# Side-chain replacements in a minibinder against 3-hydroxyacyl-ACP dehydratase

The target was 3-hydroxyacyl-ACP dehydratase from Elusimicrobiaceae.

Target sequence: MTKPLSPVSTLIPHKGPMRLVDEILSAQPQDSRVKSFIGENHLFLRKDGTLMPEAFAEIIAQSFAACEAQRREWAGLDNEGGGYLTAVREFEIFSKARLNDTLITKVIQKDDFMDTRIVEGEVFCGTEKLARATVYIFMWEGKNPPGVMK

Starting binder: SLKEAREKLDKYFEDVMENPGTKKELEFSFEDDDGNVYHLQYIFYRDDDDDGDPFVPGMSVDYDEFN

Backbone model:
């Protein structure tokens, strides 16, 4: 029943300060939770020690991509591909995240349209909800994202 | 540097939030203290007719190397 969880660094292509998620806690479709630590080298950290609020949208997107990659790995599929965050809707900021905070992000796919996933995400620090958004994520397969080829 | 990257990001998102109705692009590379190079690209358009949707367009992130 319980399936193994892989390190996030093996599941999504983001490296170094570009990767904003640290550990999958659960990747079931109805219970996807991902941990993020706000360290001193966080790309979105302001001088006053607070996190740029736009980081929450990227954290939600990377959290979903990591969980989706985990589910693909469990299904025996190649862990190739990626996603672009193509839209953010209903973006609400309730409180700030700060240096040394550990965040838990909950994500759930509510719908899809063509190759785009519609994902609701909520970001927590402890029991406090910091932000929520509906993100639209264009997903592709293969090592190269779609782009202008011609 | 990371400090310069953060400053560029903060200014970019402030512009996106304050100036709806035009596409805003940000693209640059930065280097960490170990000499690793990262490439960052954002392309955002905030629709001035949709007060409940502060972000509309895709983001590009470096997906296969340090550039």
């Amino acid at each position: 029943m319980t399936k193994p969880l892989s390190p996030v660094s093996t599941l999504i292509p983001h490296k170094g300060p570009m990767r904003l998620v640290d550990e999958i806690l659960s990747a079931q479709p109805q219970d996807s939770r991902v941990k993020s630590f706000i360290g001193e080298n966080h790309l979105f950290l302001r001088k006053d020690g607070t996190l740029m609020p736009e980081a929450f949208a990227e954290i939600i997107a990377q959290s979903f991509a990591a969980c989706e990659a985990q589910r693909r790995e469990w299904a025996g599929l190649d862990n190739e591909g990626g996603g672009y965050l193509t839209a953010v809707r209903e973006f609400e900021i309730f409180s700030k995240a700060r240096l040394n905070d550990t965040l838990i992000t909950k994500v759930i796919q509510k719908d899809d349209f063509m190759d785009t996933r519609i994902v609701e995400g909520e970001v927590f620090c402890g029991t406090e909800k910091l932000a929520r958004a509906t993100v639209y994520i264009f997903m592709w397969e293969g090592k190269n994202p779609p782009g202008v080829m011609k | 540097s990371l400090k310069e990257a953060r400053e560029k990001l903060d200014k970019y998102f402030e512009d996106v939030m304050e100036n709806p109705g035009t596409k805003k692009e940000l693209e640059f590379s930065f280097e960490d203290d170990d000499g690793n190079v990262y490439h960052l690209q954002y392309i955002f358009y905030r629709d001035d007719d949709d007060d409940g949707d502060p972000f509309v367009p895709g983001m590009s992130v470096d997906y296969d190397e340090f550039n």

All structures and binding changes described here were computed, and none was measured.

## L2F, L40I, F55K and F66H

Given L2F, L40I, F55K and F66H, predicted binding dropped below that of the starting design, which remained the baseline. In that design, L2 of the first helix rested against target N41 and L43, and L40 of the second strand against target M18. Binder F55 and F66 had no lasting partners. The mutant could not be placed reliably, so the cause was unclear, though a bulkier ring at position 2 or branching near the backbone at position 40 may have fitted poorly.

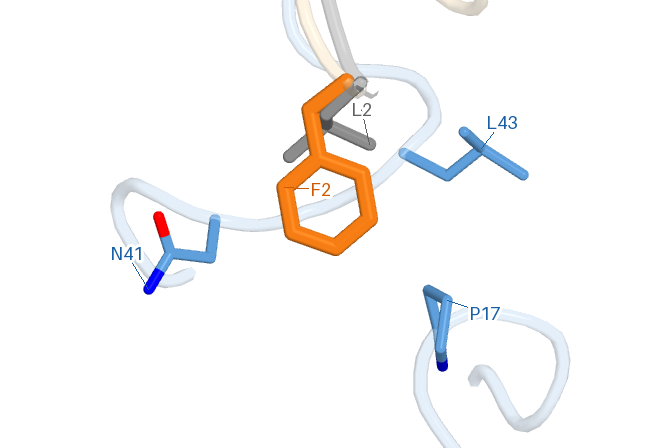
L2F beside target P17, N41 and L43, with the old side chain gray, the new one orange and target residues blue. Each close-up shows one of several predicted models, with close polar atoms joined by dashes; the text follows the consensus of the predictions, so the two can differ.

## G52N, P54L, P57L and V61L

With G52N, P54L, P57L and V61L swapped in, the binder ended up stronger in the prediction, and this mutant became the baseline.

Loop residue G52 had not engaged the target, whereas N52 formed backbone hydrogen bonds with target E90 and F91. In the third strand, P54 had only grazed target V88, but L54 bonded to its backbone and lay against target F91. Binder V56 also gained a backbone bond to target T86, and F55 settled against target A87. L57 made no lasting contact, and position 61 traded target H14 for M18.

Proline lacks an amide hydrogen and constrains the backbone, so removing the prolines plausibly let this strand pair with the target's strand. No replacement was tested alone, however.

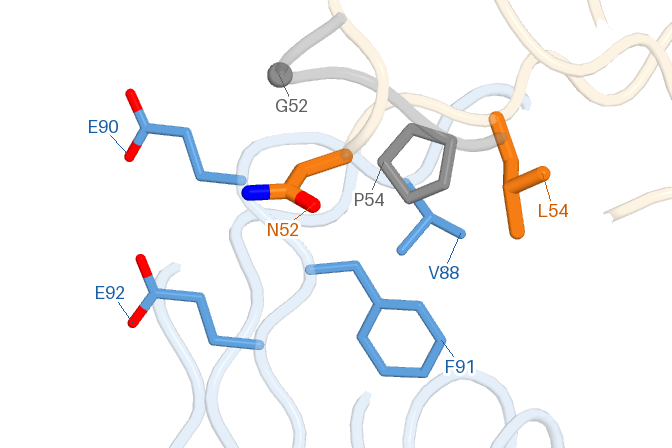
G52N and P54L beside target V88, E90, F91 and E92.

## R6M, F13Y, M17F and N52A

Once R6M, F13Y, M17F and N52A went in, the baseline was predicted to be the better binder and was kept. Helix residue R6 had hydrogen-bonded to the backbone of target E40 and H42. Methionine cannot donate such bonds, and it lay against target L43, F44 and M52 instead. Binder Y13 kept target E54 but exchanged F44 for P53 and F91, F17 found no partner, and A52 lost the backbone bonds to target E90 and F91. The binder also moved, bringing its D10 near the like charge of target E54. Any of these changes could have contributed.

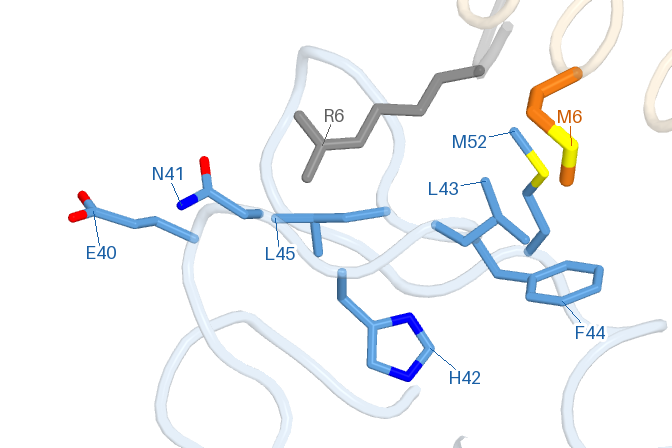
R6M beside target E40, H42, L43, F44, L45 and M52.

## R6E and N52I

The computation for R6E with N52I gave much weaker binding, and the baseline stood. No dependable arrangement of the complex emerged. Glutamate at position 6 could not donate hydrogen bonds to the target backbone as arginine had, and branched isoleucine may have disfavored the loop shape that let N52 reach target E90 and F91.

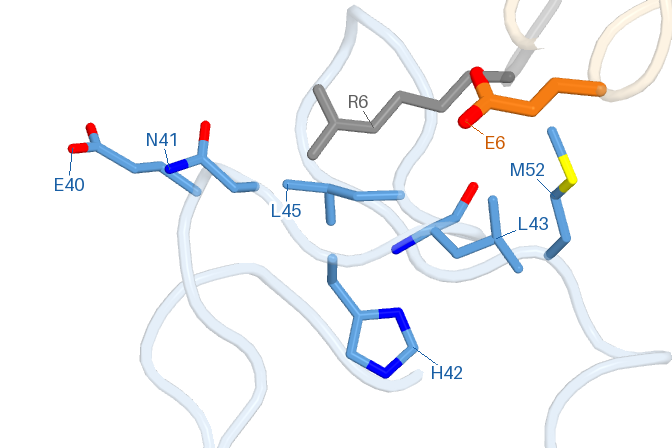
R6E beside target E40, N41, H42, L43, L45 and M52.

## Y12F, L40V, D48V and M59Q

The mutant with Y12F, L40V, D48V and M59Q was probably indistinguishable from the baseline in predicted binding, and it was not adopted. Binder positions 12 and 48 stayed out of the interface, and V40 still reached target M18. In the third strand, M59 had only brushed the target, while the Q59 amide hydrogen-bonded to target E58 and the backbone of L85. That apparent gain may have been offset elsewhere, for example where binder K3 approached the like charge of target K47.

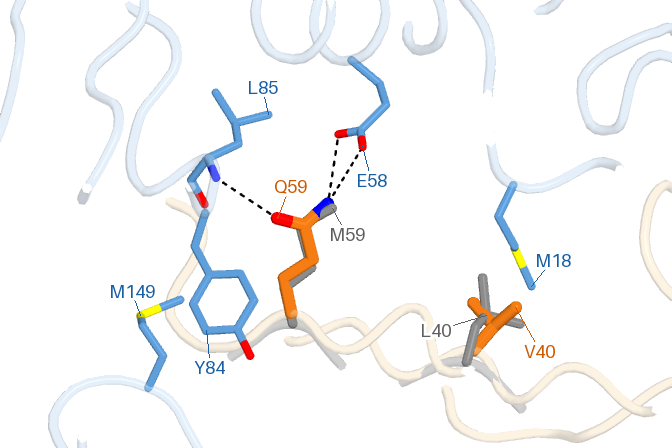
M59Q and L40V with target M18, E58, Y84 and L85.

## L9V and F13N

With L9V and F13N, predicted binding fell steeply, so neither was retained. Both positions lay on one face of the binder's helix, L9 against target L43 and M52, and F13 against target F44 and E54. The mutant's placement was uncertain, but a shorter side chain and a small polar one would probably have left this largely hydrophobic patch poorly covered.

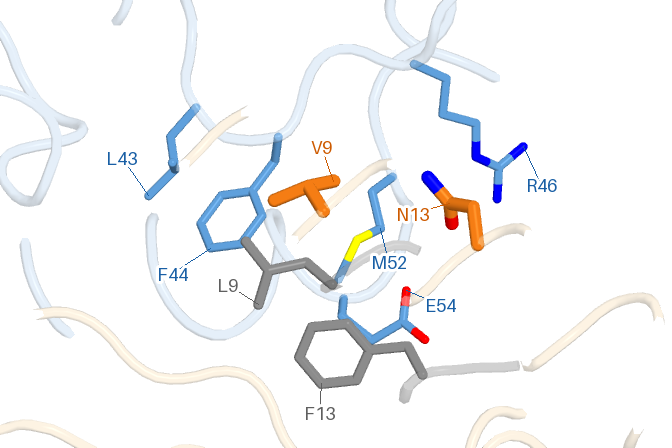
L9V and F13N beside target L43, F44, R46, M52 and E54.

## R6Y and D53V

Swapping in R6Y and D53V left a design predicted to bind about as well as the baseline, which stayed in place. Y6 gave up arginine's hydrogen bonds and leaned on target L43 and F44. In the binder's loop, V53 lost aspartate's salt bridge to target R89 and its bond to the E90 backbone. The binder repositioned, and its K3 now bonded to the backbone of target H42 and L45, perhaps standing in for R6. Neither R6 nor D53 therefore seemed indispensable.

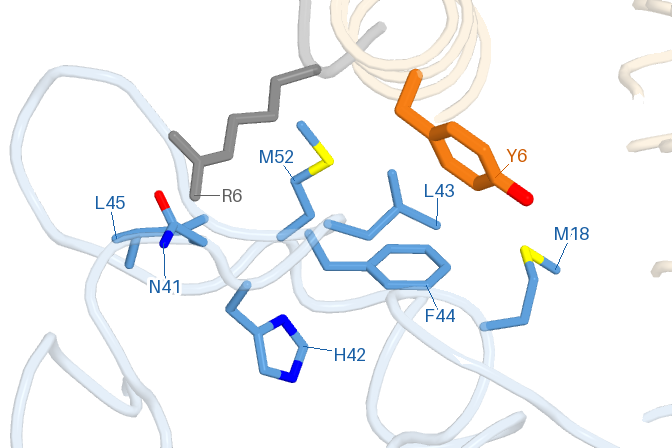
R6Y beside target N41, H42, L43, F44, L45 and M52.

## L9Y, N52S, D53Y and F55L

After L9Y, N52S, D53Y and F55L, the baseline was by far the better predicted binder and was kept. The mutant had no trustworthy binding geometry. Tyrosine may have crowded the space that L9 filled against target L43 and M52. The other replacements altered the segment running along target A87 to F91 and removed the charge facing target R89, although that charge had been lost with D53V at no net cost.

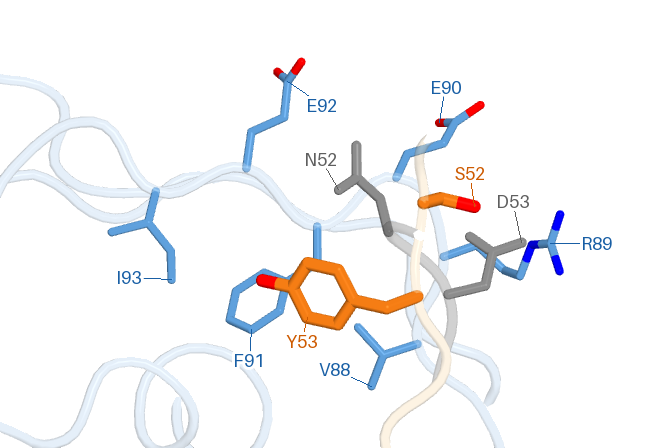
D53Y and N52S beside target V88, R89, E90 and F91.

## L40D and Y63G

For L40D with Y63G, the computed result was weaker binding, and both were dropped. D40 still touched target M18, but set a carboxylate against a nonpolar side chain, which is usually costly. In the third strand, G63 lost tyrosine's contact with target K15 and may have loosened the strand itself. The binder shifted as well, separating its F13 from target F44 and its F30 from target L43.

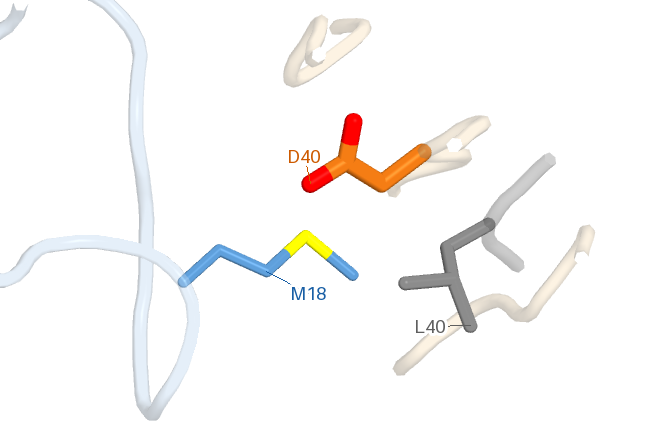
L40D beside target M18.

## L2G and R6K

The mutant carrying L2G and R6K was predicted to be far looser than the baseline and was set aside. Its position on the target was unresolved. Glycine removed the side chain that had met target N41 and L43, and may have frayed the helix. Lysine preserved the positive charge without arginine's broad hydrogen-bonding group, but its share of the loss could not be separated.

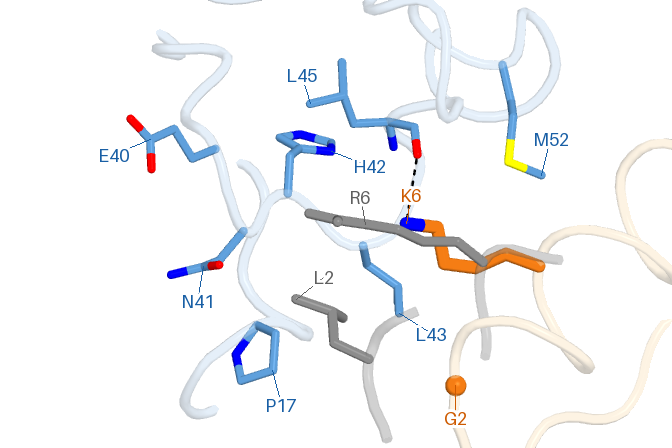
R6K and L2G beside target E40, N41, H42, L43 and L45.

## F44L and M59Q

Given F44L and M59Q, predicted binding rose, and this mutant became the baseline. Binder position 44, in the second strand, had no lasting target contact before or after. Q59 again replaced methionine's glancing contacts with a hydrogen bond to target E58, and binder F13 gained target M52. An amide suits a neighboring carboxylate, but the earlier mutant with M59Q had only broken even, so the accompanying replacements evidently mattered too.

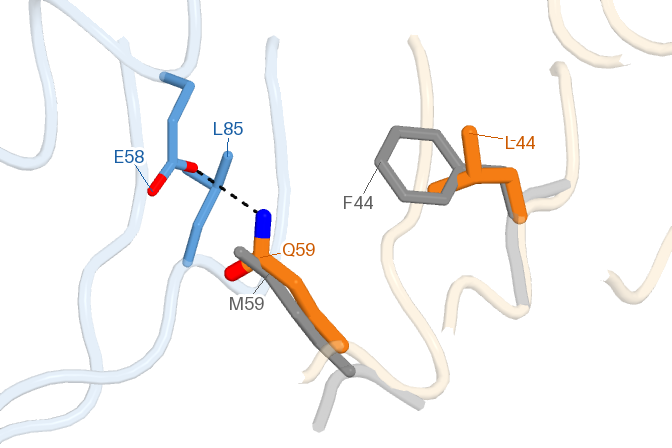
M59Q and F44L with target E58 and L85.

## R6Q, L40P, Q59M and L61V

With R6Q, L40P, Q59M and L61V swapped in, the binder came out weaker in the prediction, and the baseline held. Q6 kept the bond to the target H42 backbone but lost the one to E40. M59 lost the bond to target E58, and V61 only skimmed target M18, where leucine had reached H14, M18 and E58. P40 still met target M18, though proline may have strained the binder's strand. Several modest losses probably added up.

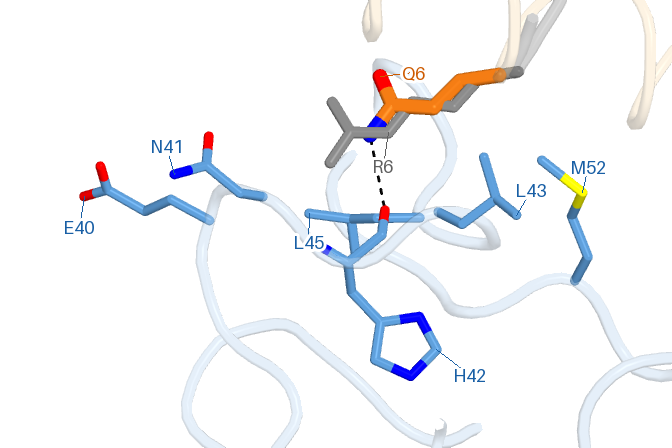
R6Q beside target E40, N41, H42, L43 and L45.

## A5G, E27K, L40V and D62E

When A5G, E27K, L40V and D62E went in, the baseline was outperformed by a wide predicted margin, and this mutant replaced it. Helix residue G5 lost a faint contact with target L43, and position 27 in the first strand stayed clear of the target. V40 touched target M18 more lightly than leucine had, and E62 grazed it as aspartate had.

Elsewhere, binder Y38 gained target L43 and Y63 gained target G16 and P17, while binder L2 lost target L43 and F30 lost target P17 and M18. These exchanges did not explain so large a gain, and an effect on the binder's own fold remained possible.

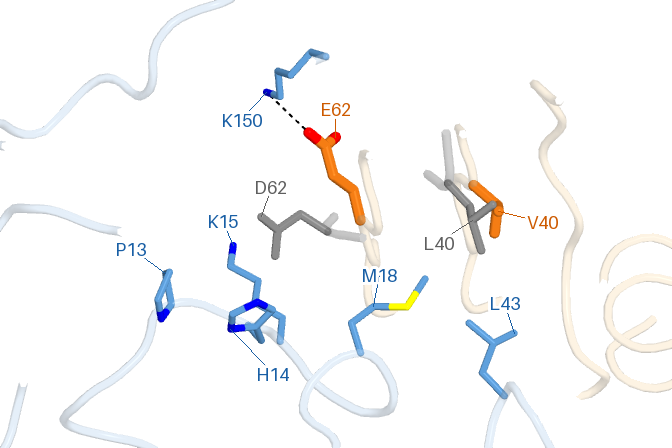
D62E and L40V with target H14, K15, M18 and L43.

## E7F, M17L, F55E and Y63Q

The computation for E7F, M17L, F55E and Y63Q showed much weaker binding, so the baseline was retained. Helix positions 7 and 17 had little contact either way. E55 exchanged phenylalanine's contact with target A87 for a salt bridge to target R89. Q63 reached only target K15, whereas the tyrosine ring had also covered G16 and P17. The new charge pair apparently could not make up for the other changes, which included the loss of both rings.

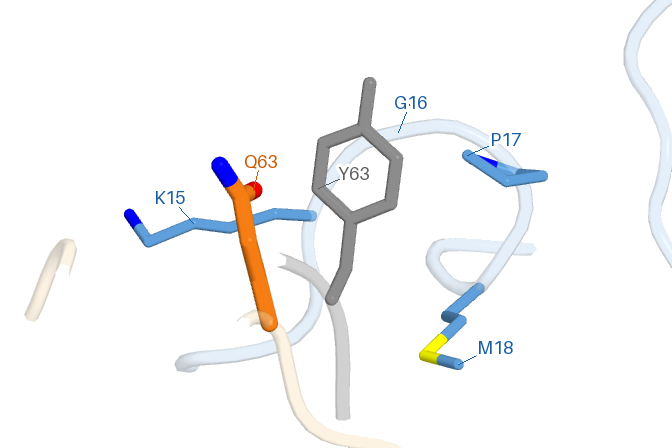
Y63Q beside target K15, G16, P17 and M18.

## F30H, Y42W, D53N and L61I

The mutant with F30H, Y42W, D53N and L61I was predicted to be far looser than the baseline and was discarded. No reliable complex was obtained, leaving the cause open. H30 put a polar ring where phenylalanine had met target L43, W42 added bulk near target F44, and I61 reshaped the side chain facing target M18. N53 could not form a salt bridge with target R89, though D53V had suggested that this loss could be absorbed.

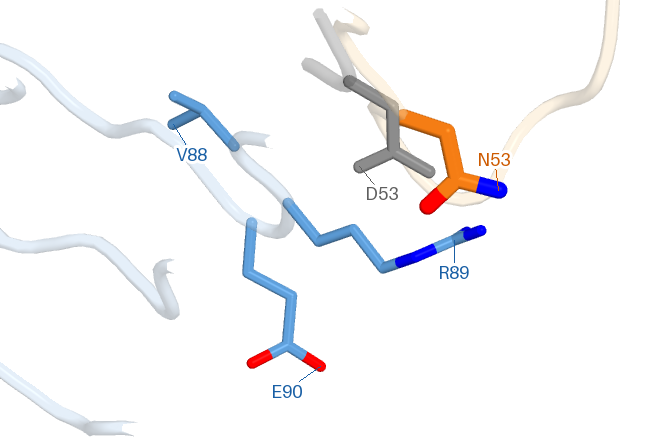
D53N beside target V88, R89 and E90.

## L9F and Y38D

With L9F and Y38D, predicted binding dropped sharply, and the baseline was unchanged. L9 had nestled against target L43, F44 and M52, and Y38 of the second strand had covered target P17, M18 and L43. The mutant could not be positioned with confidence. Phenylalanine may have been too large for the first site, and aspartate was probably too short and charged for the second.

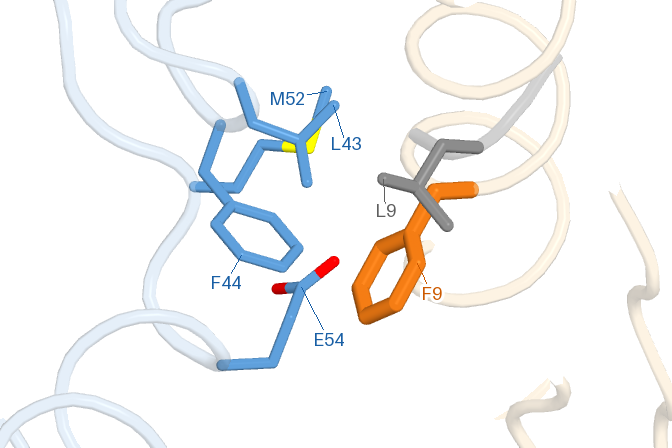
L9F beside target L43, F44, M52 and E54.

## The final design

The best design carried G52N, P54L, P57L and V61L, then F44L and M59Q, then A5G, E27K, L40V and D62E. It was predicted to bind far better than the starting design, with a confidently modelled interface.

Final binder: SLKEGREKLDKYFEDVMENPGTKKELKFSFEDDDGNVYHVQYILYRDDDDDNDLFVLGQSLEYDEFN

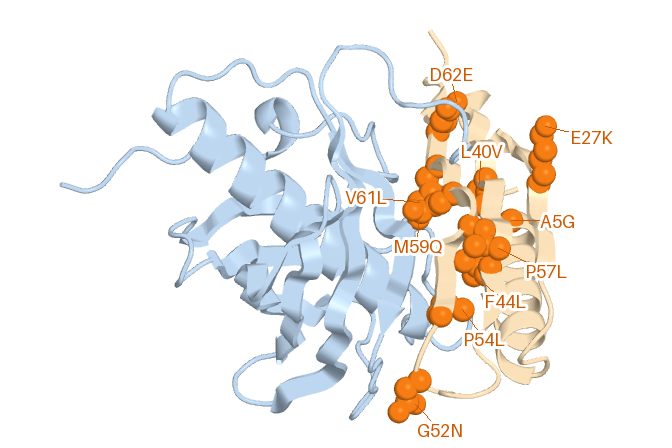
The whole final complex, with the target pale blue, the binder pale orange and side chains that differ from the start as orange spheres.

## What this target wants from a binder

Because replacements always came in groups, preferences at single positions remained inferences.

The predictions favored hydrophobic cover for target L43, F44 and M52, supplied by binder L9, F13 and F30. Every mutant with a smaller or larger residue at position 9 fared much worse. Over the target's K15 to M18 loop, they favored tyrosines at binder positions 38 and 63, leucine at 61, and valine or leucine at 40.

They also favored a proline-free binder strand pairing with the backbone of target T86 and V88, with N52 extending the backbone bonds to target E90 and F91, and F55 lying against target A87. Polar contacts completed the interface: binder Q59 with target E58, D10 with target R46, D53 with target R89, and R6 with the backbone of target E40, H42 and L45. R6 and D53 were replaceable together in a mutant where the binder found other contacts.

The predictions disfavored mutants that put prolines or acidic residues against the nonpolar patches, stripped the rings from positions 13, 38 or 63, or replaced L2 or N52.